# A minibinder against Streptomyces precorrin methylase

Precorrin methylase target sequence: MESVTRAGAHPEPSVASASAPMAPDAPTPSLPCPGLVVGVGAGRGVSVGEVTGLIRRTLDGAGLSVCEVVELATVEGKADEPGLVAAAARLGVPLRGYGAAALASVAVPSPSETALTTVGTPSVAEAAALLATGPGGEMLVPKRKSEPRGRPARATCAIARRGKHGQGGQR

Starting binder: DLIYQEEDEEEDRYTQVYYKKKGDREYYVVTDTYKKDGKWYKIINYVDIDKDGRRIVYRKERELN

In silico complex, binder last:
Amino acid sequence: MESVTRAGAHPEPSVASASAPMAPDAPTPSLPCPGLVVGVGAGRGVSVGEVTGLIRRTLDGAGLSVCEVVELATVEGKADEPGLVAAAARLGVPLRGYGAAALASVAVPSPSETALTTVGTPSVAEAAALLATGPGGEMLVPKRKSEPRGRPARATCAIARRGKHGQGGQR
Amino acid sequence: DLIYQEEDEEEDRYTQVYYKKKGDREYYVVTDTYKKDGKWYKIINYVDIDKDGRRIVYRKERELN
């Protein structure tokens, strides 16, 4: 076994490679405290501007900062929706899709018959936010809809805070 | 590989999403190009898809030209 001659000389931030290894590349808000999860629901073809605008406006209205967000959560069929993928990229946070059956088992404050009939859960945004926070999670902002001018809303979001015992799924 | 693009002419902003698969690895590349104060900026984010369904954002690069 080759002995490691680079005792601790950790690389280099080979800036070249793109990246700073800065950061555990982690999603920016890799915080030690409980973080926020934003659950998102989206209609097909939703624009990245509509999604990001809704999320930022909802955070601002609740006095919350995007830096506290550790995850965007949605239903698995929407995790490949390009407007959501692009929104996660713009915000610099992970996006995760959760199974529809698991979401359907979550009690939510603002159930929606439309979401229940189309995706099998009463509210994708609220259910995903609560499911992603784990046991002890707390809803801070119930479902909010985007308000695009002159067209139907295609985005919803809700904000929950992770519970203490599930902090980041520590080891 | 380009699966989505969006132009916001009022904001001079363009977003493109690419999907890529190399072997068992799947990821997106999201580019966001915009104009501010007469200059164009571009942000490139890589979004990996892990087996748990997470899309993890990495390596944000910004080209200022």

All structures here were modelled, and all binding effects were predicted from them rather than measured.

## The face of the sheet

The first candidate, pairing p.Arg55Met with p.Val57Trp, sharply reduced predicted affinity. On binder strand 5, Arg55 had formed a salt bridge with target Asp80 and a backbone hydrogen bond with Leu95, while Val57 rested on target Ala89. The binder moved and lost these contacts, though the blame could not be divided between the mutations.

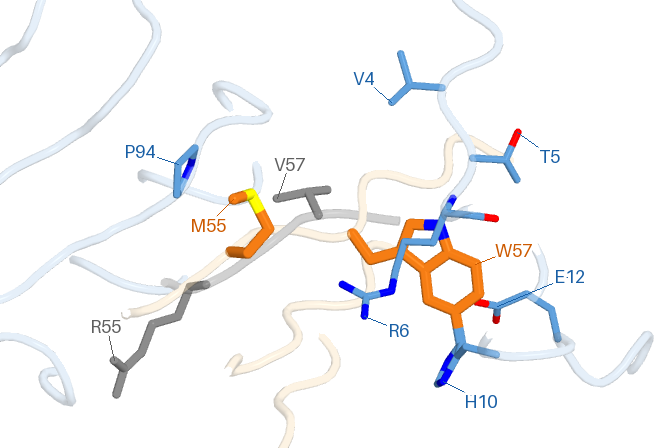
p.Arg55Met and p.Val57Trp near target His10 and Pro94, with old side chains gray, new ones orange and target residues blue. Dashes in these pictures mark polar contacts in a single prediction; a bond that most other predictions lack is treated as absent in the text.

My read on p.Val30Phe was a large loss in predicted affinity. The binder's strand 3 valine had covered Ala86 and Ala89 on a target helix; phenylalanine kept only Ala86, and the binder shifted. The ring was probably too bulky for such a close approach.

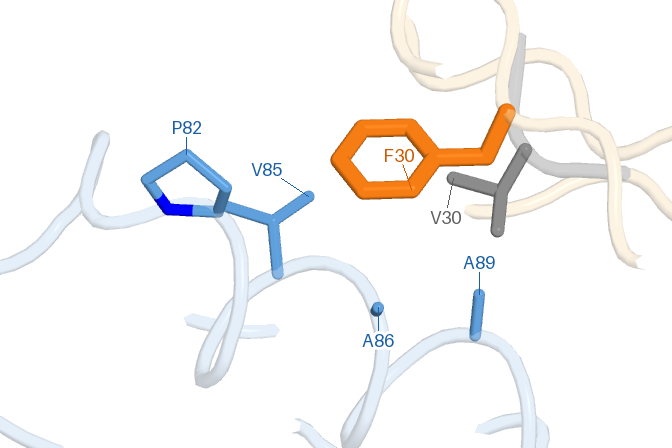
p.Val30Phe beside target Ala86 and Ala89.

In silico, the p.Tyr28Gly variant's affinity fell far below the starting design's. Tyr28, also on strand 3, had hydrogen-bonded to target Asp80 and lain against Val85. Glycine offered neither contact and, being a poor strand former, may also have loosened the sheet.

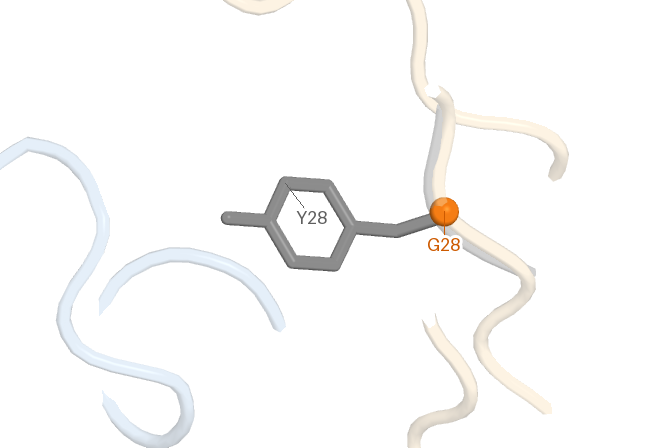
p.Tyr28Gly, with no target residue close enough to draw.

Carrying p.Val17Trp, the binder was predicted to bind far more weakly. Its strand 2 valine had only grazed target Pro82 and Ala86, and tryptophan yielded no reliable binding arrangement. I suspect the gap was too small for an indole.

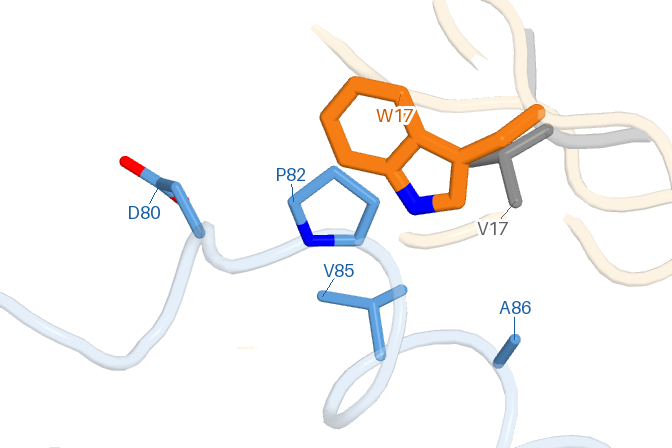
p.Val17Trp near target Pro82, Val85 and Ala86.

The p.Tyr58Ala substitution greatly enhanced predicted affinity and became the running best. Neither side chain at this strand 5 position held a steady target contact, so the effect was presumably indirect. The binder resettled: its Tyr4 gained packing and a backbone hydrogen bond at target Val48, and its Glu6 hydrogen-bonded to target Ser47. Binder Arg54 left the like-charged target Arg96 and engaged Asp80 and Leu95.

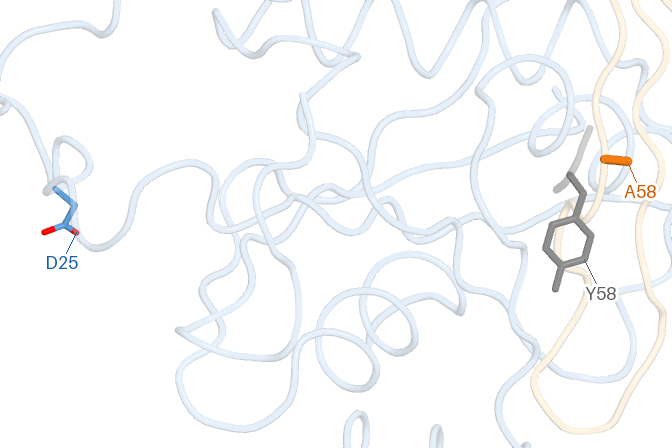
p.Tyr58Ala with target Asp25.

## Around target Asp80 and Val85

With p.Tyr58Ala carried forward, I read p.Tyr28Leu plus p.Glu61Leu as a loss in predicted affinity. Leu28 retained target Val85 but could not hydrogen-bond to Asp80. Position 61, on strand 5, gave up only a glancing contact with target Ser3, making the tyrosine the likelier, though unproven, cause.

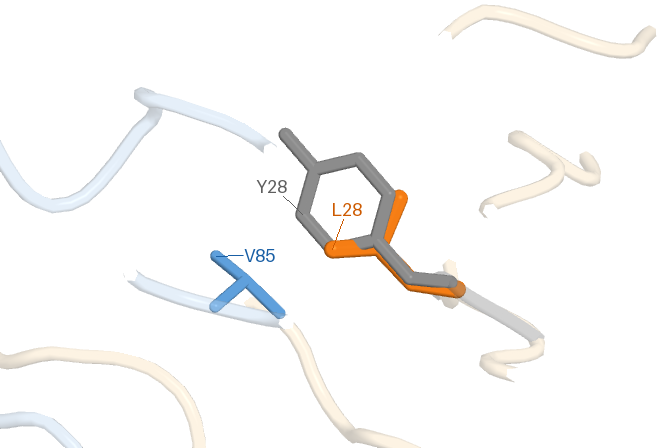
p.Tyr28Leu beside target Val85.

In silico, affinity declined for the candidate combining p.Val17Met and p.Arg54Gln. Met17 reached target Pro82 and Val85, but neutral Gln54 lost the Asp80 salt bridge and Leu95 backbone bond, settling against target Arg96. The extra packing evidently did not offset the losses, which included binder Glu6's bond to target Ser47.

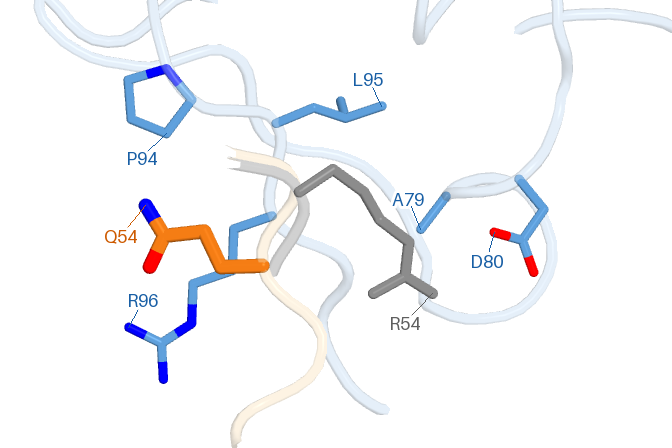
p.Arg54Gln among target Asp80, Leu95 and Arg96.

With p.Ile3Ser and p.Tyr28Met, the modelled interaction was much weaker than that of the running best. The small, polar serine on strand 1 scarcely reached target Pro82, where isoleucine had packed. Methionine, like leucine, kept target Val85 but lost Asp80. Either mutation could have contributed.

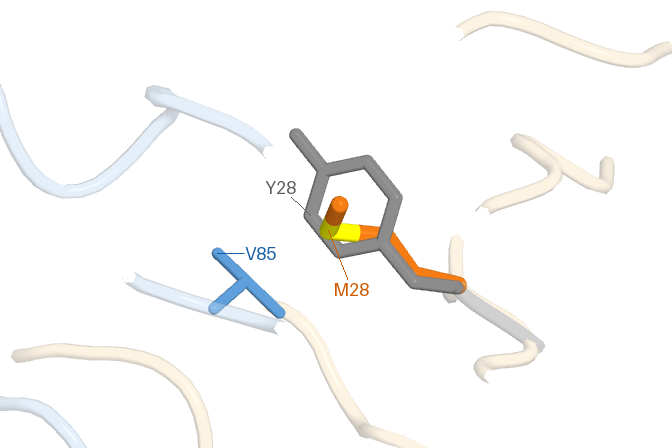
p.Tyr28Met beside target Val85.

## The first strand and the target helix

Together, p.Tyr4Phe and p.Asp32Glu enhanced predicted affinity, and both entered the running best. Phe4 gave up tyrosine's hydrogen bond to the target Val48 backbone, but kept packing against Val48 and Pro82 and added Gly83. On strand 3, the longer Glu32 preserved the salt bridge with target Arg90 and also lay along its side chain. Both changes plausibly improved the fit, but neither was tested alone.

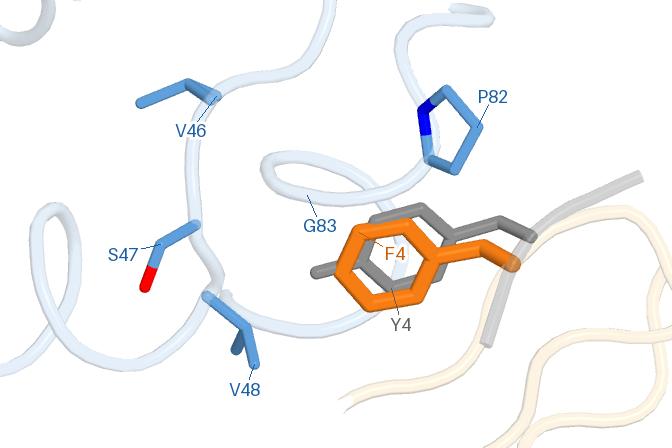
p.Tyr4Phe among target Val48, Pro82 and Gly83.

## The binder's edges and its sheet

For p.Asp52Asn with p.Glu61Val, I read the prediction as no real difference. Binder loop residue 52 merely brushed target Arg96 either way. Val61 found target Glu12, where the glutamate had no steady partner, without apparent benefit.

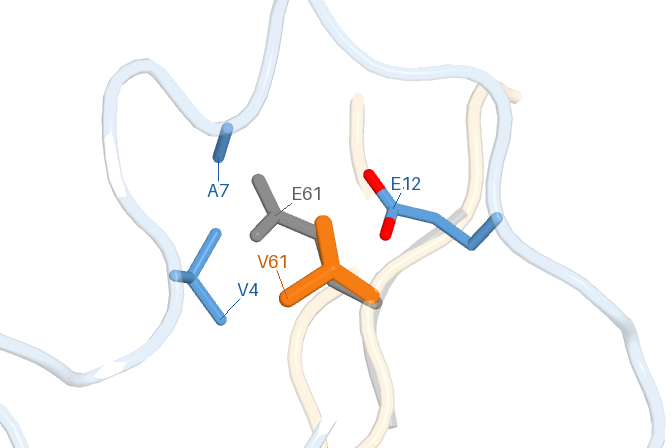
p.Glu61Val near target Val4, Ala7 and Glu12.

The p.Arg54Ile variant's computed affinity was on par with the running best. Isoleucine kept the backbone bond to target Leu95 and packed against that residue, while both the salt bridge and binder Tyr28's contacts with target Asp80 disappeared. Nonpolar packing may have compensated.

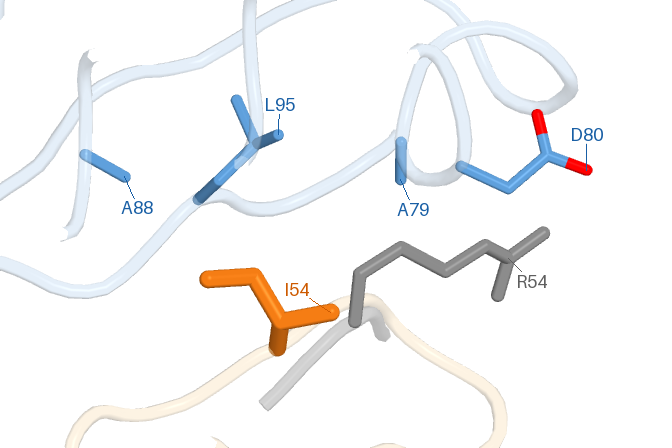
p.Arg54Ile beside target Asp80 and Leu95.

Carrying p.Val17Phe and p.Glu32Met, the binder was expected to bind far more weakly. The model could not place it reliably, so no new contacts could be read. A ring near target Pro82 and Ala86 recalled the tryptophan candidate, but methionine also removed the charge that had paired with target Arg90.

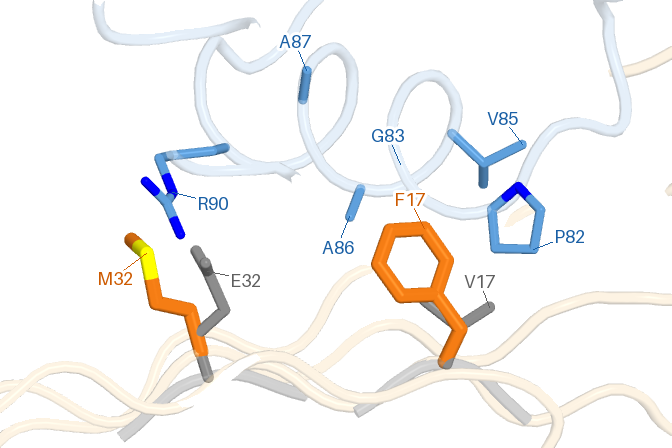
p.Val17Phe and p.Glu32Met laid onto the earlier pose, near target Pro82, Ala86 and Arg90.

On its own, p.Asp52Asn was neutral with respect to predicted affinity. Asparagine skimmed target Arg96 just as aspartate had, suggesting that this loop's charge mattered little.

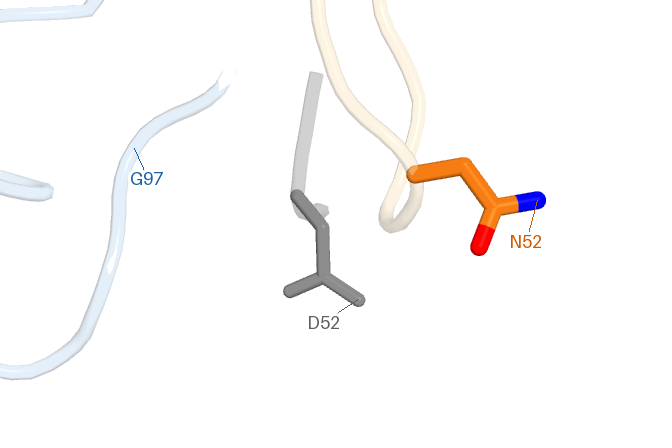
p.Asp52Asn near target Gly97.

## Opposite target Val48 and Arg90

My read on p.Glu6Leu was little change in predicted affinity. On strand 1, Glu6 had hydrogen-bonded to target Ser47 and the backbone of Val48 and Gly49. Leucine instead met target Pro82 as the binder slid, displacing Ile3 and Phe4 there, while binder Asp8 reached target Ser47 and Val48. The new arrangement apparently made up for the old.

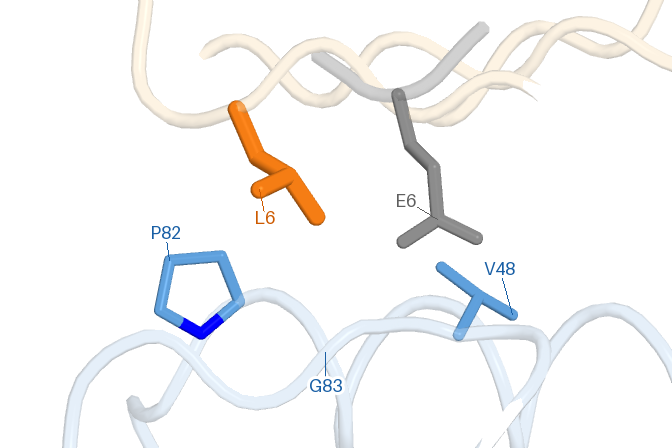
p.Glu6Leu near target Val48, Pro82 and Gly83.

In silico, p.Glu6Gln with p.Arg59Thr lowered affinity relative to the running best. Gln6 kept the target Val48 backbone bond but lost those to Ser47 and Gly49, while strand 5 residue 59 traded one set of faint contacts for another. Binder Phe4 and Glu32 also lost some packing. Since leucine had been tolerated at position 6, missing hydrogen bonds alone seemed an incomplete explanation.

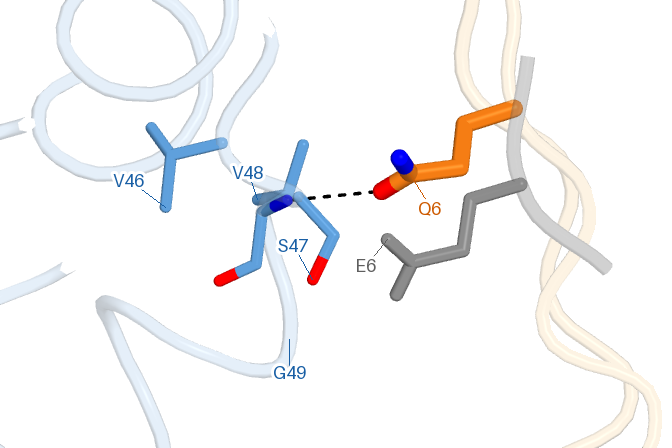
p.Glu6Gln beside target Ser47, Val48 and Gly49.

With p.Ile3Pro and p.Arg13Lys, the predicted interaction was weaker. Proline, which suits strands poorly, lost target Pro82. On strand 2, Lys13 kept the like charge near target Arg90 without arginine's packing. Binder Phe4 also slipped off target Val48 and Gly83, and the causes could not be separated.

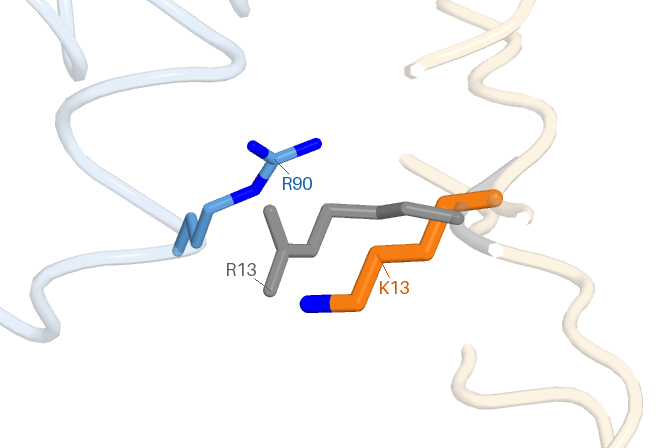
p.Arg13Lys beside target Arg90.

The p.Phe4Val and p.Glu32Asp pair greatly reduced predicted affinity. Valine reached only target Pro82, abandoning Val48 and Gly83, while aspartate kept the Arg90 salt bridge without the packing. Earlier running bests had carried Asp32, so I suspect the missing ring, though this candidate did not isolate it.

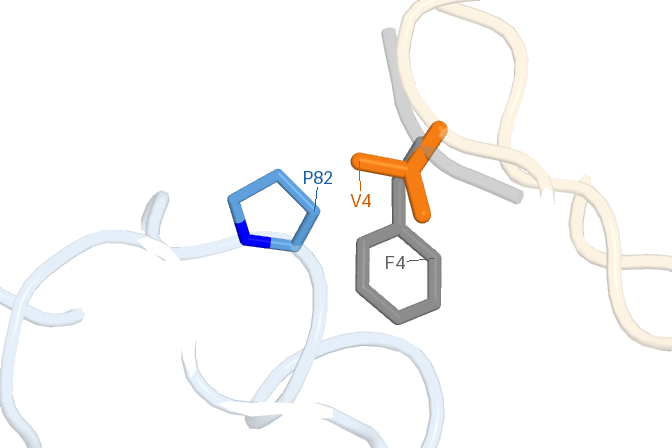
p.Phe4Val beside target Pro82.

## Along the fifth strand

I read p.Arg54Val as leaving predicted affinity about the same. Like isoleucine, valine kept the backbone bond to target Leu95 and added packing there, while binder residues 54 and 28 let go of target Asp80. Both β-branched residues suit a strand, which may have helped preserve the backbone bond that the glutamine candidate lost.

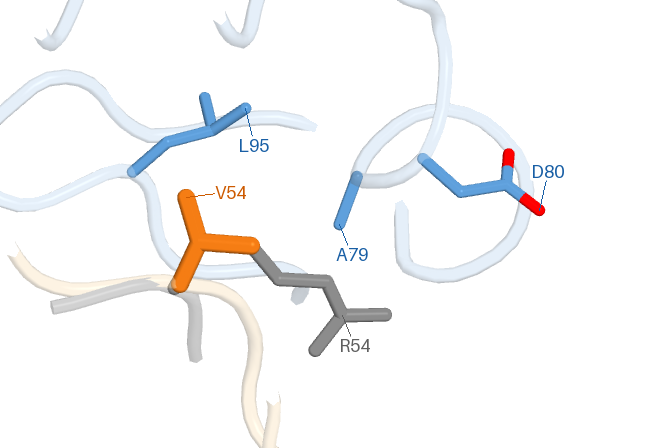
p.Arg54Val beside target Ala79, Asp80 and Leu95.

The p.Ile56Val variant's computed affinity matched the running best. The shorter side chain retained target Ala89 but lost Gly92, and binder Arg55 picked up target Pro94. The trimmed methyl group seemed dispensable.

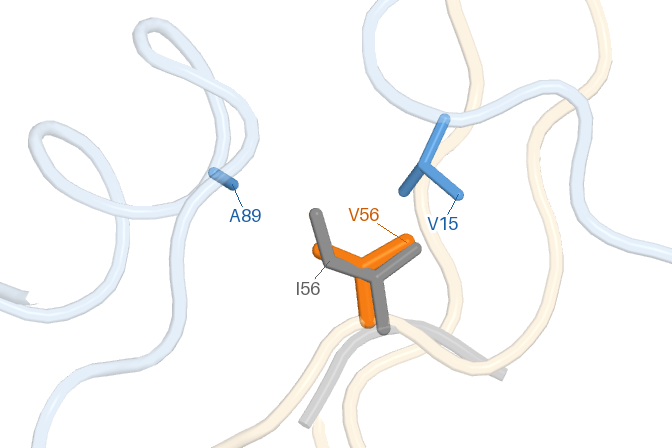
p.Ile56Val near target Val15 and Ala89.

## The complex and its preferences

The best design overall carried p.Tyr4Phe, p.Asp32Glu and p.Tyr58Ala. Its interface was modelled confidently, and its predicted affinity was far above that of the starting design.

Final binder: DLIFQEEDEEEDRYTQVYYKKKGDREYYVVTETYKKDGKWYKIINYVDIDKDGRRIVARKERELN

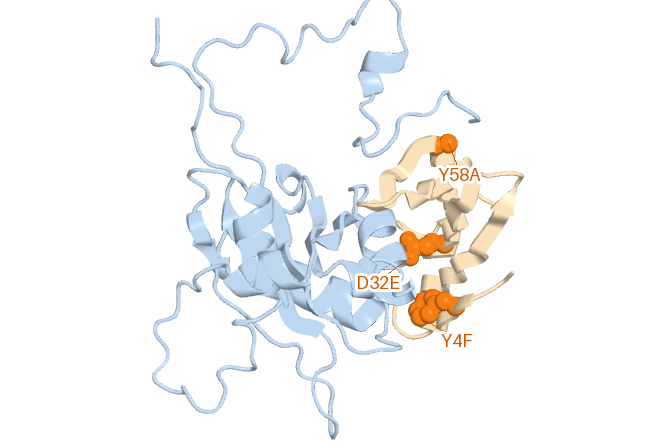
The final complex, with target pale blue, binder pale orange and side chains differing from the start as orange spheres.

The predictions favored a binder sheet lying closely against the target's Pro82–Arg90 helix. At one end, they favored nonpolar Ile3 on target Pro82 and an aromatic residue 4 spanning target Val48, Pro82 and Gly83. In the middle, they favored compact Val30 over target Ala86 and Ala89, and Tyr28 against target Val85, although the tyrosine's bond to Asp80 was not always needed. Target Arg90 was best met by acidic Glu32, with binder Arg13 and Thr15 alongside.

On strand 5, the favored designs kept a backbone bond from binder residue 54 to target Leu95, whether through arginine, isoleucine or valine. Isoleucine or valine served at 56, and alanine was strongly preferred to tyrosine at 58. Binder Glu6 suited the target's Ser47–Gly49 stretch but could give way to leucine. The predictions argued against large rings at binder positions 17 and 30, against replacing Tyr28, and, less certainly because those mutations came in pairs, against shrinking residues 3 and 4.